# Nanobody recognition of a Toprim domain-containing protein

The target is a Toprim domain-containing protein from Geodermatophilaceae, possibly a single domain of it.

Target sequence: MTDTDRQAAGRRTAEELLHLLTREDAAGVQRLLAGLPGIRDLVFVGAGLTAVARAEARRLPPAQRAQANTRQLRLGSLRDAHRDDPEGLRTWLRRAGDEVLLIRSQQAVADRLTG

Starting nanobody, numbered sequentially rather than by an antibody scheme: QVQLVESGGGLVQPGGSLRLSCAASGRPLNYFVNNWVRQPPGKGLEWVSGINIRGTLPTYADSVEGRFTIIRDNDKKMVYLQMTSLKTEDTAVYYCARTGVDNGGRIYEGQGTQVTVSS

This is the structural model for those sequences.
Amino acid sequence: MTDTDRQAAGRRTAEELLHLLTREDAAGVQRLLAGLPGIRDLVFVGAGLTAVARAEARRLPPAQRAQANTRQLRLGSLRDAHRDDPEGLRTWLRRAGDEVLLIRSQQAVADRLTG
Amino acid sequence: QVQLVESGGGLVQPGGSLRLSCAASGRPLNYFVNNWVRQPPGKGLEWVSGINIRGTLPTYADSVEGRFTIIRDNDKKMVYLQMTSLKTEDTAVYYCARTGVDNGGRIYEGQGTQVTVSS
Repeated sequence: MTDTDRQAAGRRTAEELLHLLTREDAAGVQRLLAGLPGIRDLVFVGAGLTAVARAEARRLPPAQRAQANTRQLRLGSLRDAHRDDPEGLRTWLRRAGDEVLLIRSQQAVADRLTG
Repeated sequence: QVQLVESGGGLVQPGGSLRLSCAASGRPLNYFVNNWVRQPPGKGLEWVSGINIRGTLPTYADSVEGRFTIIRDNDKKMVYLQMTSLKTEDTAVYYCARTGVDNGGRIYEGQGTQVTVSS
């Protein structure tokens, strides 16, 4: 599997992870993450989540966007601390998914408050 | 269907403390982030704090950071806002708001609880 193929698969898996987290499907999340065959596959899912989080954070109010940027740096440090640790990377992926859902909630609230 | 009920508001002096509670009735599986928003007298709504479903990402407006703590108890279906070092500027109706499970980010809100900080 090439890196281009892994990047595309990572984006698709990131979207599926977000769907499962939104539904609170813990067993589905566990199966999805356990089914990823290697460290590179886990990292490419995280890259997909990071791309979504950064794109969506751009629409947050400035103070919340600054907080989101800080959390992204911390997520990067968490990934790097576990670069050879598949279970640590799965923890990182859950946290990265949580981040996307938090940003979406903050955007929904911001839209409600400015309407 | 879900109903949210806020409680714990009241009258306190500056420097005082209050703990707000948010309870949900009905099915608890239809949300993943809880937020507190407030409306000061004669002003619009402002975001105060939010916490994700797993409880690992508490967030706060700059104006309350260090004074307020958001706490989530999924077993009891409760979210709390522990408020300390209250200021007159914190006077507002406080609403619990939860983001729904749909992709549109539907928001469920309660009726609010009044917090009045007055010397």

All structures and changes in binding come from a computational model that evaluates predicted interfaces; none is measured.

## The surface around target D98

The first variant is I53L+L57I+G105N. In the starting binder, I53 rests on target E24, L57 lies against target D98 and L102, and G105 grazes target A108. The variant is expected to be a stronger binder and becomes the incumbent. Binder L53 makes only faint contacts, but I57 extends to target R71 and N105 meets target R104. This wider coverage may explain the gain, though no substitution is tested alone.

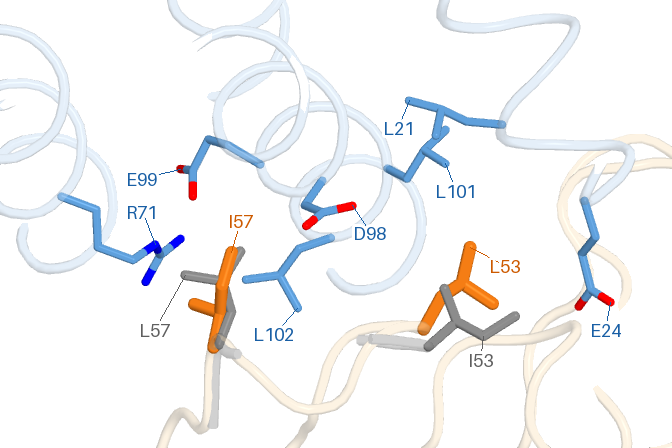
Binder L57I and I53L near target E24, R71, D98 and L102, with old side chains gray, new ones orange and target residues blue. Throughout, dashed lines are the polar contacts of just the one model drawn; a bond that most other predictions lack is treated as absent in the text.

N30Y+R54H+V101H alters a residue that brushes target E24, an arginine salt-bridged to target D98, and a valine against target T22. By the model, it is less likely to bind. Binder H101 keeps the valine's contact, while H54 hydrogen-bonds to target D98. Exchanging a charge pair for a bond from a mostly neutral histidine may be costly in this setting.

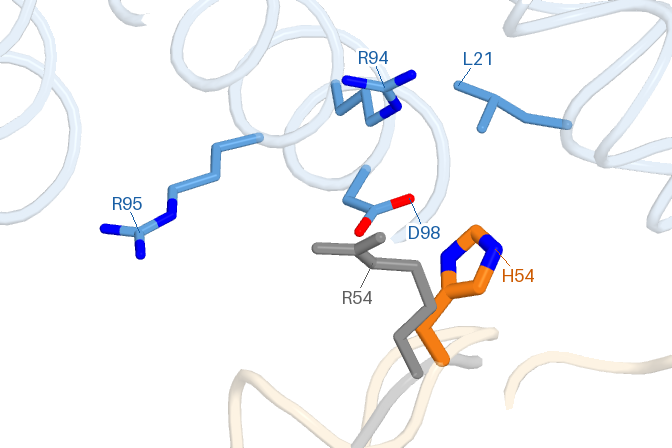
Binder R54H beside target R94, R95 and D98.

N30Y+R54H+G104N repeats two of those substitutions and changes a glycine with no lasting target contact. A weaker binder is expected. Binder H54 again hydrogen-bonds to target D98, and binder I57 loses target R71 and D98. With binder V101 untouched, suspicion falls on the shared substitutions, plausibly through the lost salt bridge.

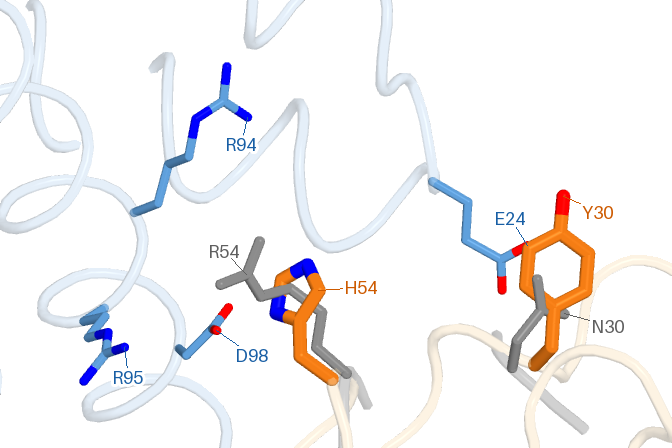
Binder R54H and N30Y with target E24, R94, R95 and D98.

In Y31R+T56K+I57K, the original tyrosine contacts target E24, the threonine skims target D98, and the isoleucine spans target R71, D98 and L102. The model finds this variant far less likely to bind. It cannot be placed reliably, so its contacts are unknown. Added positive charge may be unwelcome among the target's arginines, and lysine is probably a poor replacement for isoleucine's compact nonpolar surface.

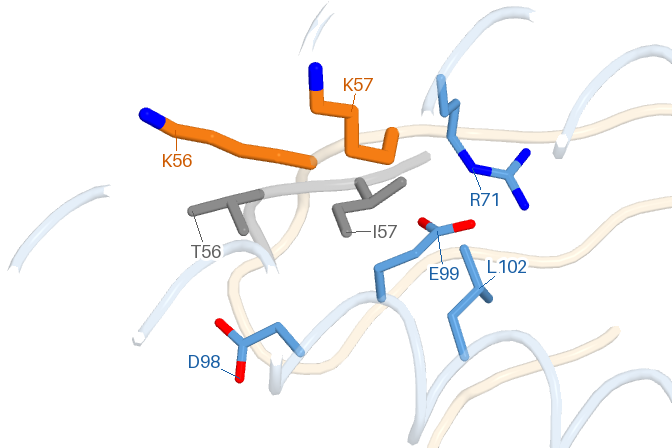
Binder I57K and T56K with target R71, D98, E99 and L102.

T56N+T59W+T99A replaces three binder threonines: T56 lies at the edge of target D98, while T59 and T99 hydrogen-bond to target Q106 and S105, respectively. Predicted binding is about the same, and the incumbent stays. The pose shifts, with binder W59 covering target D98 and L102 and binder A99 still touching target S105. New packing may offset the lost hydrogen bonds.

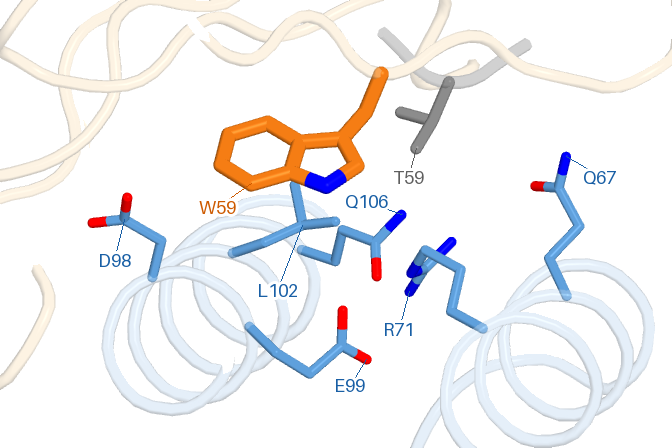
Binder T59W among target R71, D98, L102 and Q106.

N52V+R54N+N105W changes the binder's contacts with target L102, D98 and R104, in that order. The result is expected to be a much weaker binder. Although binder W105 spreads across target R104, S105 and A108, the salt bridge gives way to a backbone hydrogen bond between binder N54 and target R94, and the bond to target Q106 disappears. The added aromatic surface apparently fails to compensate.

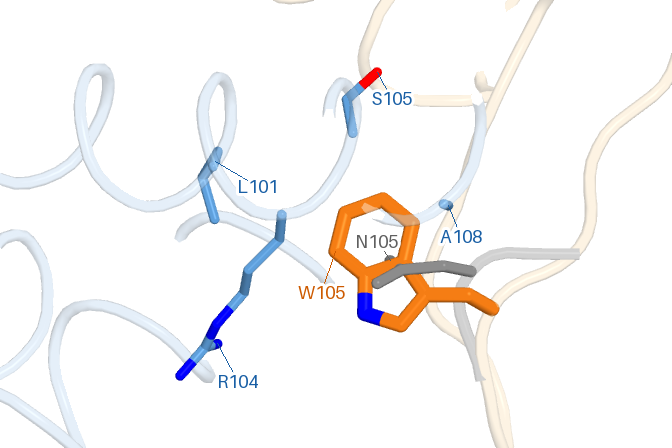
Binder N105W beside target R104, S105 and A108.

## The patch around target T22 and L101

In N30Y+N34D+P58T, only binder N30 has a prior contact, a faint one with target E24. This variant is far more likely to bind, by the model, and becomes the incumbent. Binder Y30 merely skims target T22, R23 and E24, and binder D34 and T58 make no steady contact. Binder Y31, however, now forms a backbone-to-backbone hydrogen bond with target T22, hydrogen-bonds to target D98 and lies against target L101. The benefit therefore seems indirect, perhaps a reseating of the loop. Since N30Y also appears in two unfavorable variants, it cannot simply take the credit.

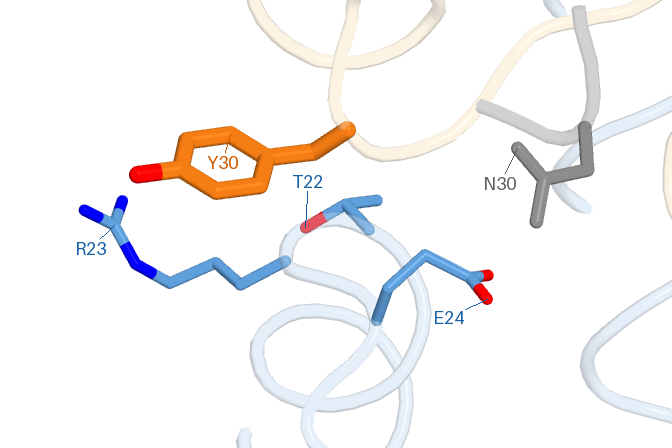
Binder N30Y near target T22, R23 and E24, with the old binder laid onto the new pose.

R54H+V101M+N105L acts on the salt bridge to target D98, a valine now resting on target L101 and R104, and an asparagine now against target A108. Binding is expected to be weaker. Binder L105 keeps its predecessor's contact, but H54 only grazes target D98 and M101 only grazes target T22. Binder Y31 and T56 also lose their hydrogen bonds to target D98, suggesting a generally looser hold on that residue.

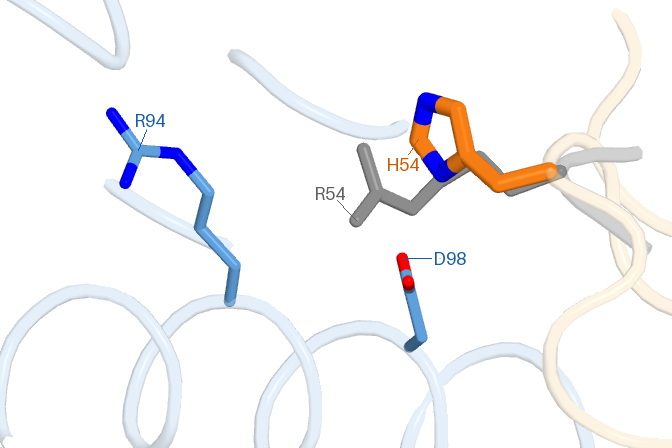
Binder R54H with target R94 and D98.

Y30H+V101F+I107V replaces the tyrosine skirting target T22 to E24, the same valine, and an isoleucine on target A108 and R112. By the model, it is about as likely to bind as the incumbent, which is retained. Binder H30 meets target R23, F101 bridges target T22 and L101, and V107 contacts target A108 and V109. These contacts may balance losses that include binder Y31's backbone bond.

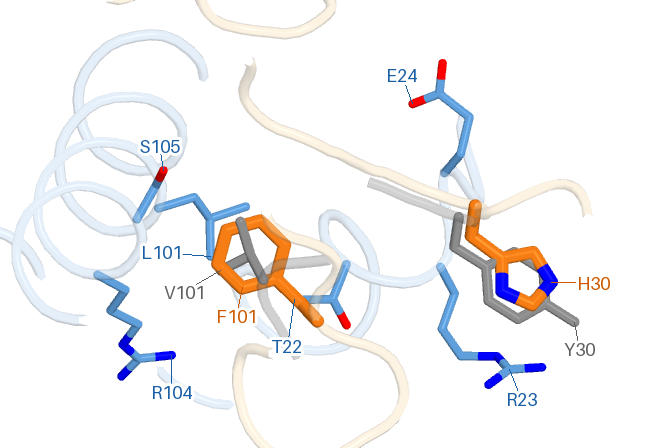
Binder V101F and Y30H near target T22, R23, E24 and L101.

R54H+V101F+I107V makes the same valine and isoleucine substitutions while removing the arginine paired with target D98. Expected strength is again essentially unchanged, and nothing is carried forward. Binder H54 scarcely reaches target D98, but F101 covers target T22, L101 and R104, and binder N35 regains its hydrogen bond to target S105. The salt bridge thus appears dispensable when other contacts compensate.

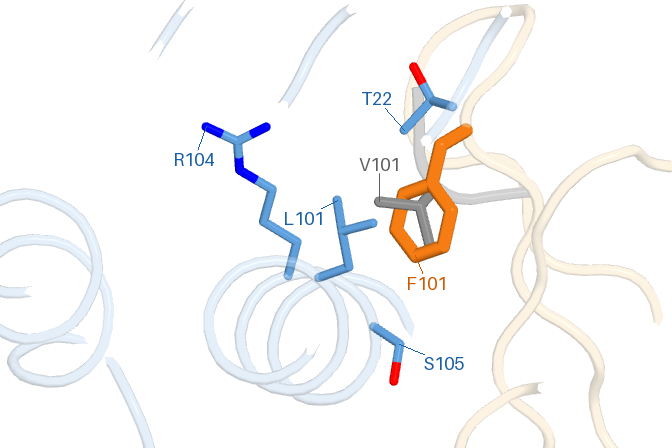
Binder V101F among target T22, L101, R104 and S105.

I57F+V101T+D102N changes the isoleucine on target D98 and L102, the valine on target L101 and R104, and an aspartate against target T22. A much weaker binder is predicted. Binder F57 adds target R71 and E99 to its contacts, whereas T101 packs only against target T22 and N102 has no steady partner. Lost nonpolar contact with target L101 is one plausible cause, though the phenylalanine may also fit poorly despite its reach.

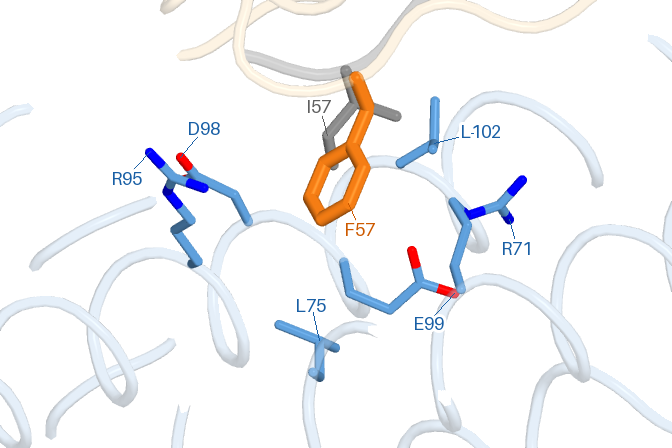
Binder I57F with target R71, D98, E99 and L102.

Y31N+N35V+I107F removes the tyrosine that links target L21, T22, D98 and L101, along with an asparagine grazing target S105 and V109 and the isoleucine on target A108 and R112. The model makes binding less likely. Binder V35 and F107 both contact target V109, while binder N31 engages only target L21, T22 and E24. Asparagine is probably too short to span the patch as tyrosine does, and binder T99 also loses its hydrogen bond.

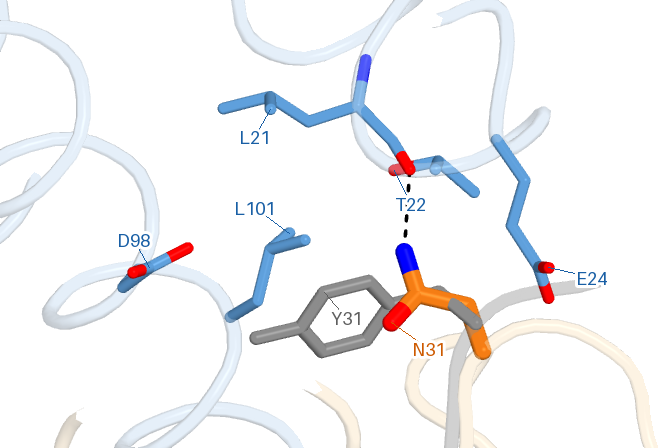
Binder Y31N near target L21, T22, E24, D98 and L101.

P28T+R54H+V101I combines a proline without steady contact, the arginine paired with target D98 but close to target R95, and the valine on target L101 and R104. It is expected to be a stronger binder and takes over as incumbent. Binder T28 remains unengaged, H54 hydrogen-bonds to target E24, and I101 contacts target T22, L101 and S105. Isoleucine may fill this patch better, while histidine finds a new acidic partner and may relieve repulsion from the target's arginines. Their contributions cannot be separated.

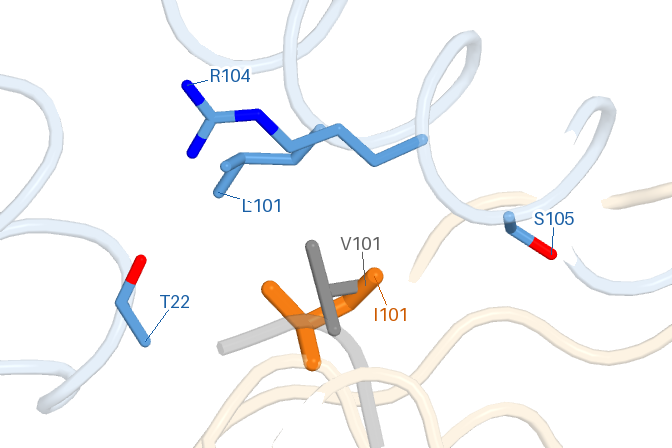
Binder V101I among target T22, L101, R104 and S105.

## Target S105 and the surrounding face

In T59Y+T99Y+N105Q, binder T99 starts out packed against and hydrogen-bonded to target S105. Binder T59 lightly touches target R71, L102 and Q106, as binder N105 does target R104 and A108. The variant is far less likely to bind, by the model. No dependable pose emerges, so crowding by tyrosine at target S105 is only a conjecture.

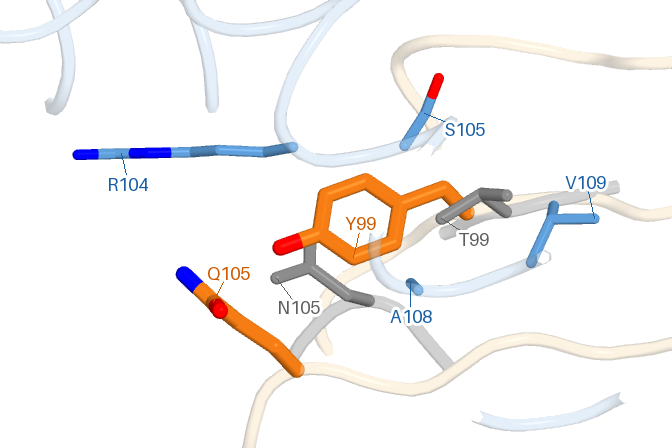
Binder T99Y and N105Q with target R104, S105, A108 and V109.

T59Q+T99H+I101W changes the same threonines and the isoleucine on target T22, L101 and S105. Expected binding is much weaker. Binder Q59 contacts target R71 and L102, H99 retains the bond to target S105, and W101 keeps target T22 and L101. These contacts do not readily explain the decline, although binder D62 loses its bond to target Q67. Since alanine is tolerated at binder position 99, excess bulk there is a reasonable suspect.

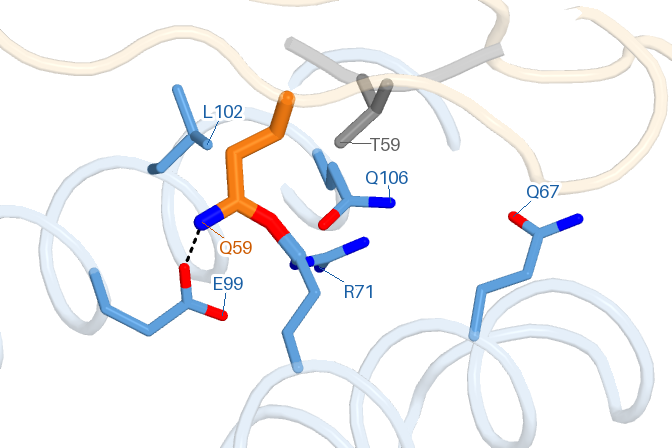
Binder T59Q near target Q67, R71, L102 and Q106.

V33S+N52F+D102Q replaces a valine on target L102 and S105, an asparagine grazing target D98 and L102, and the aspartate on target T22. By the model, binding becomes far less likely. Binder S33 hydrogen-bonds to target S105 but leaves target L102, which binder F52 now contacts. Binder Q102 makes only glancing contacts, and binder Y30 and Y31 lose their packing on target R23 and T22. Disturbance around the leucine may spread to this neighboring patch.

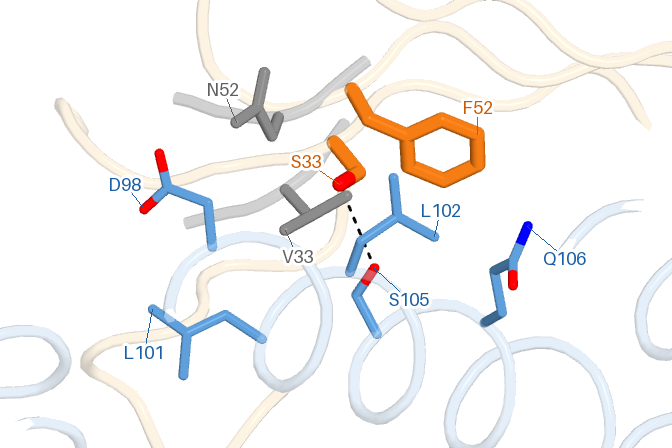
Binder N52F and V33S with target D98, L101, L102 and S105.

Y31W+L53N+N105E alters the tyrosine joining target T22, D98 and L101, a leucine on target E24, and the asparagine skimming target R104 and A108. It is expected to be a far weaker binder. Yet binder W31 keeps the bond to target D98 and packs more widely, N53 hydrogen-bonds to target E24, and E105 stays peripheral. Local contacts offer little explanation, though losses elsewhere, at target E99, S105 and V109, may contribute.

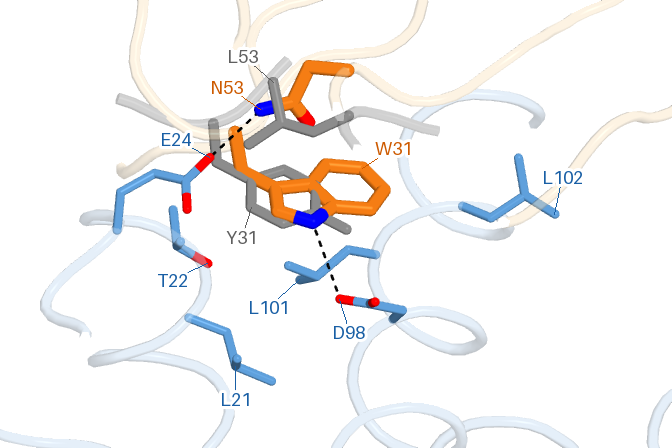
Binder Y31W and L53N near target T22, E24, D98 and L101.

## The interface as a whole

The best design carries I53L+L57I+G105N, N30Y+N34D+P58T and P28T+R54H+V101I. Its interface is predicted with confidence, and it is expected to be a much stronger binder than the starting nanobody.

Final sequence: QVQLVESGGGLVQPGGSLRLSCAASGRTLYYFVDNWVRQPPGKGLEWVSGINLHGTITTYADSVEGRFTIIRDNDKKMVYLQMTSLKTEDTAVYYCARTGIDNGNRIYEGQGTQVTVSS

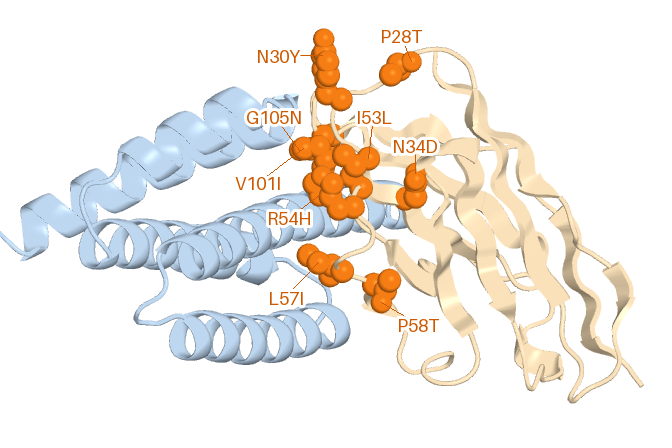
The final complex, with the target pale blue, the binder pale orange and side chains that differ from the start as orange spheres.

Because substitutions always come in groups, preferences at single positions are inferences. The predictions favor branched nonpolar side chains over target L101 and L102, supplied by binder V33, I57 and I101, with phenylalanine tolerated at 101. They favor tyrosine at binder 31, linking target T22, D98 and L101, aspartate at binder 102 beside target T22, and a small residue at binder 99 facing target S105. Binder 54 suits either arginine paired with target D98 or, in the final setting, histidine bonded to target E24. Further contacts are present but untested: binder V37 and L45 on target L113, binder Y60 and D62 bonded to target Q67, and binder E109 paired with target R112.

The predictions disfavor combinations that put rings at binder 99, polar residues at 33 or 101, or clustered positive charge at 31, 56 and 57. They also give no general reward for size, since larger aromatics at binder 31, 57 and 105 touch more of the target yet occur in variants expected to bind far more weakly.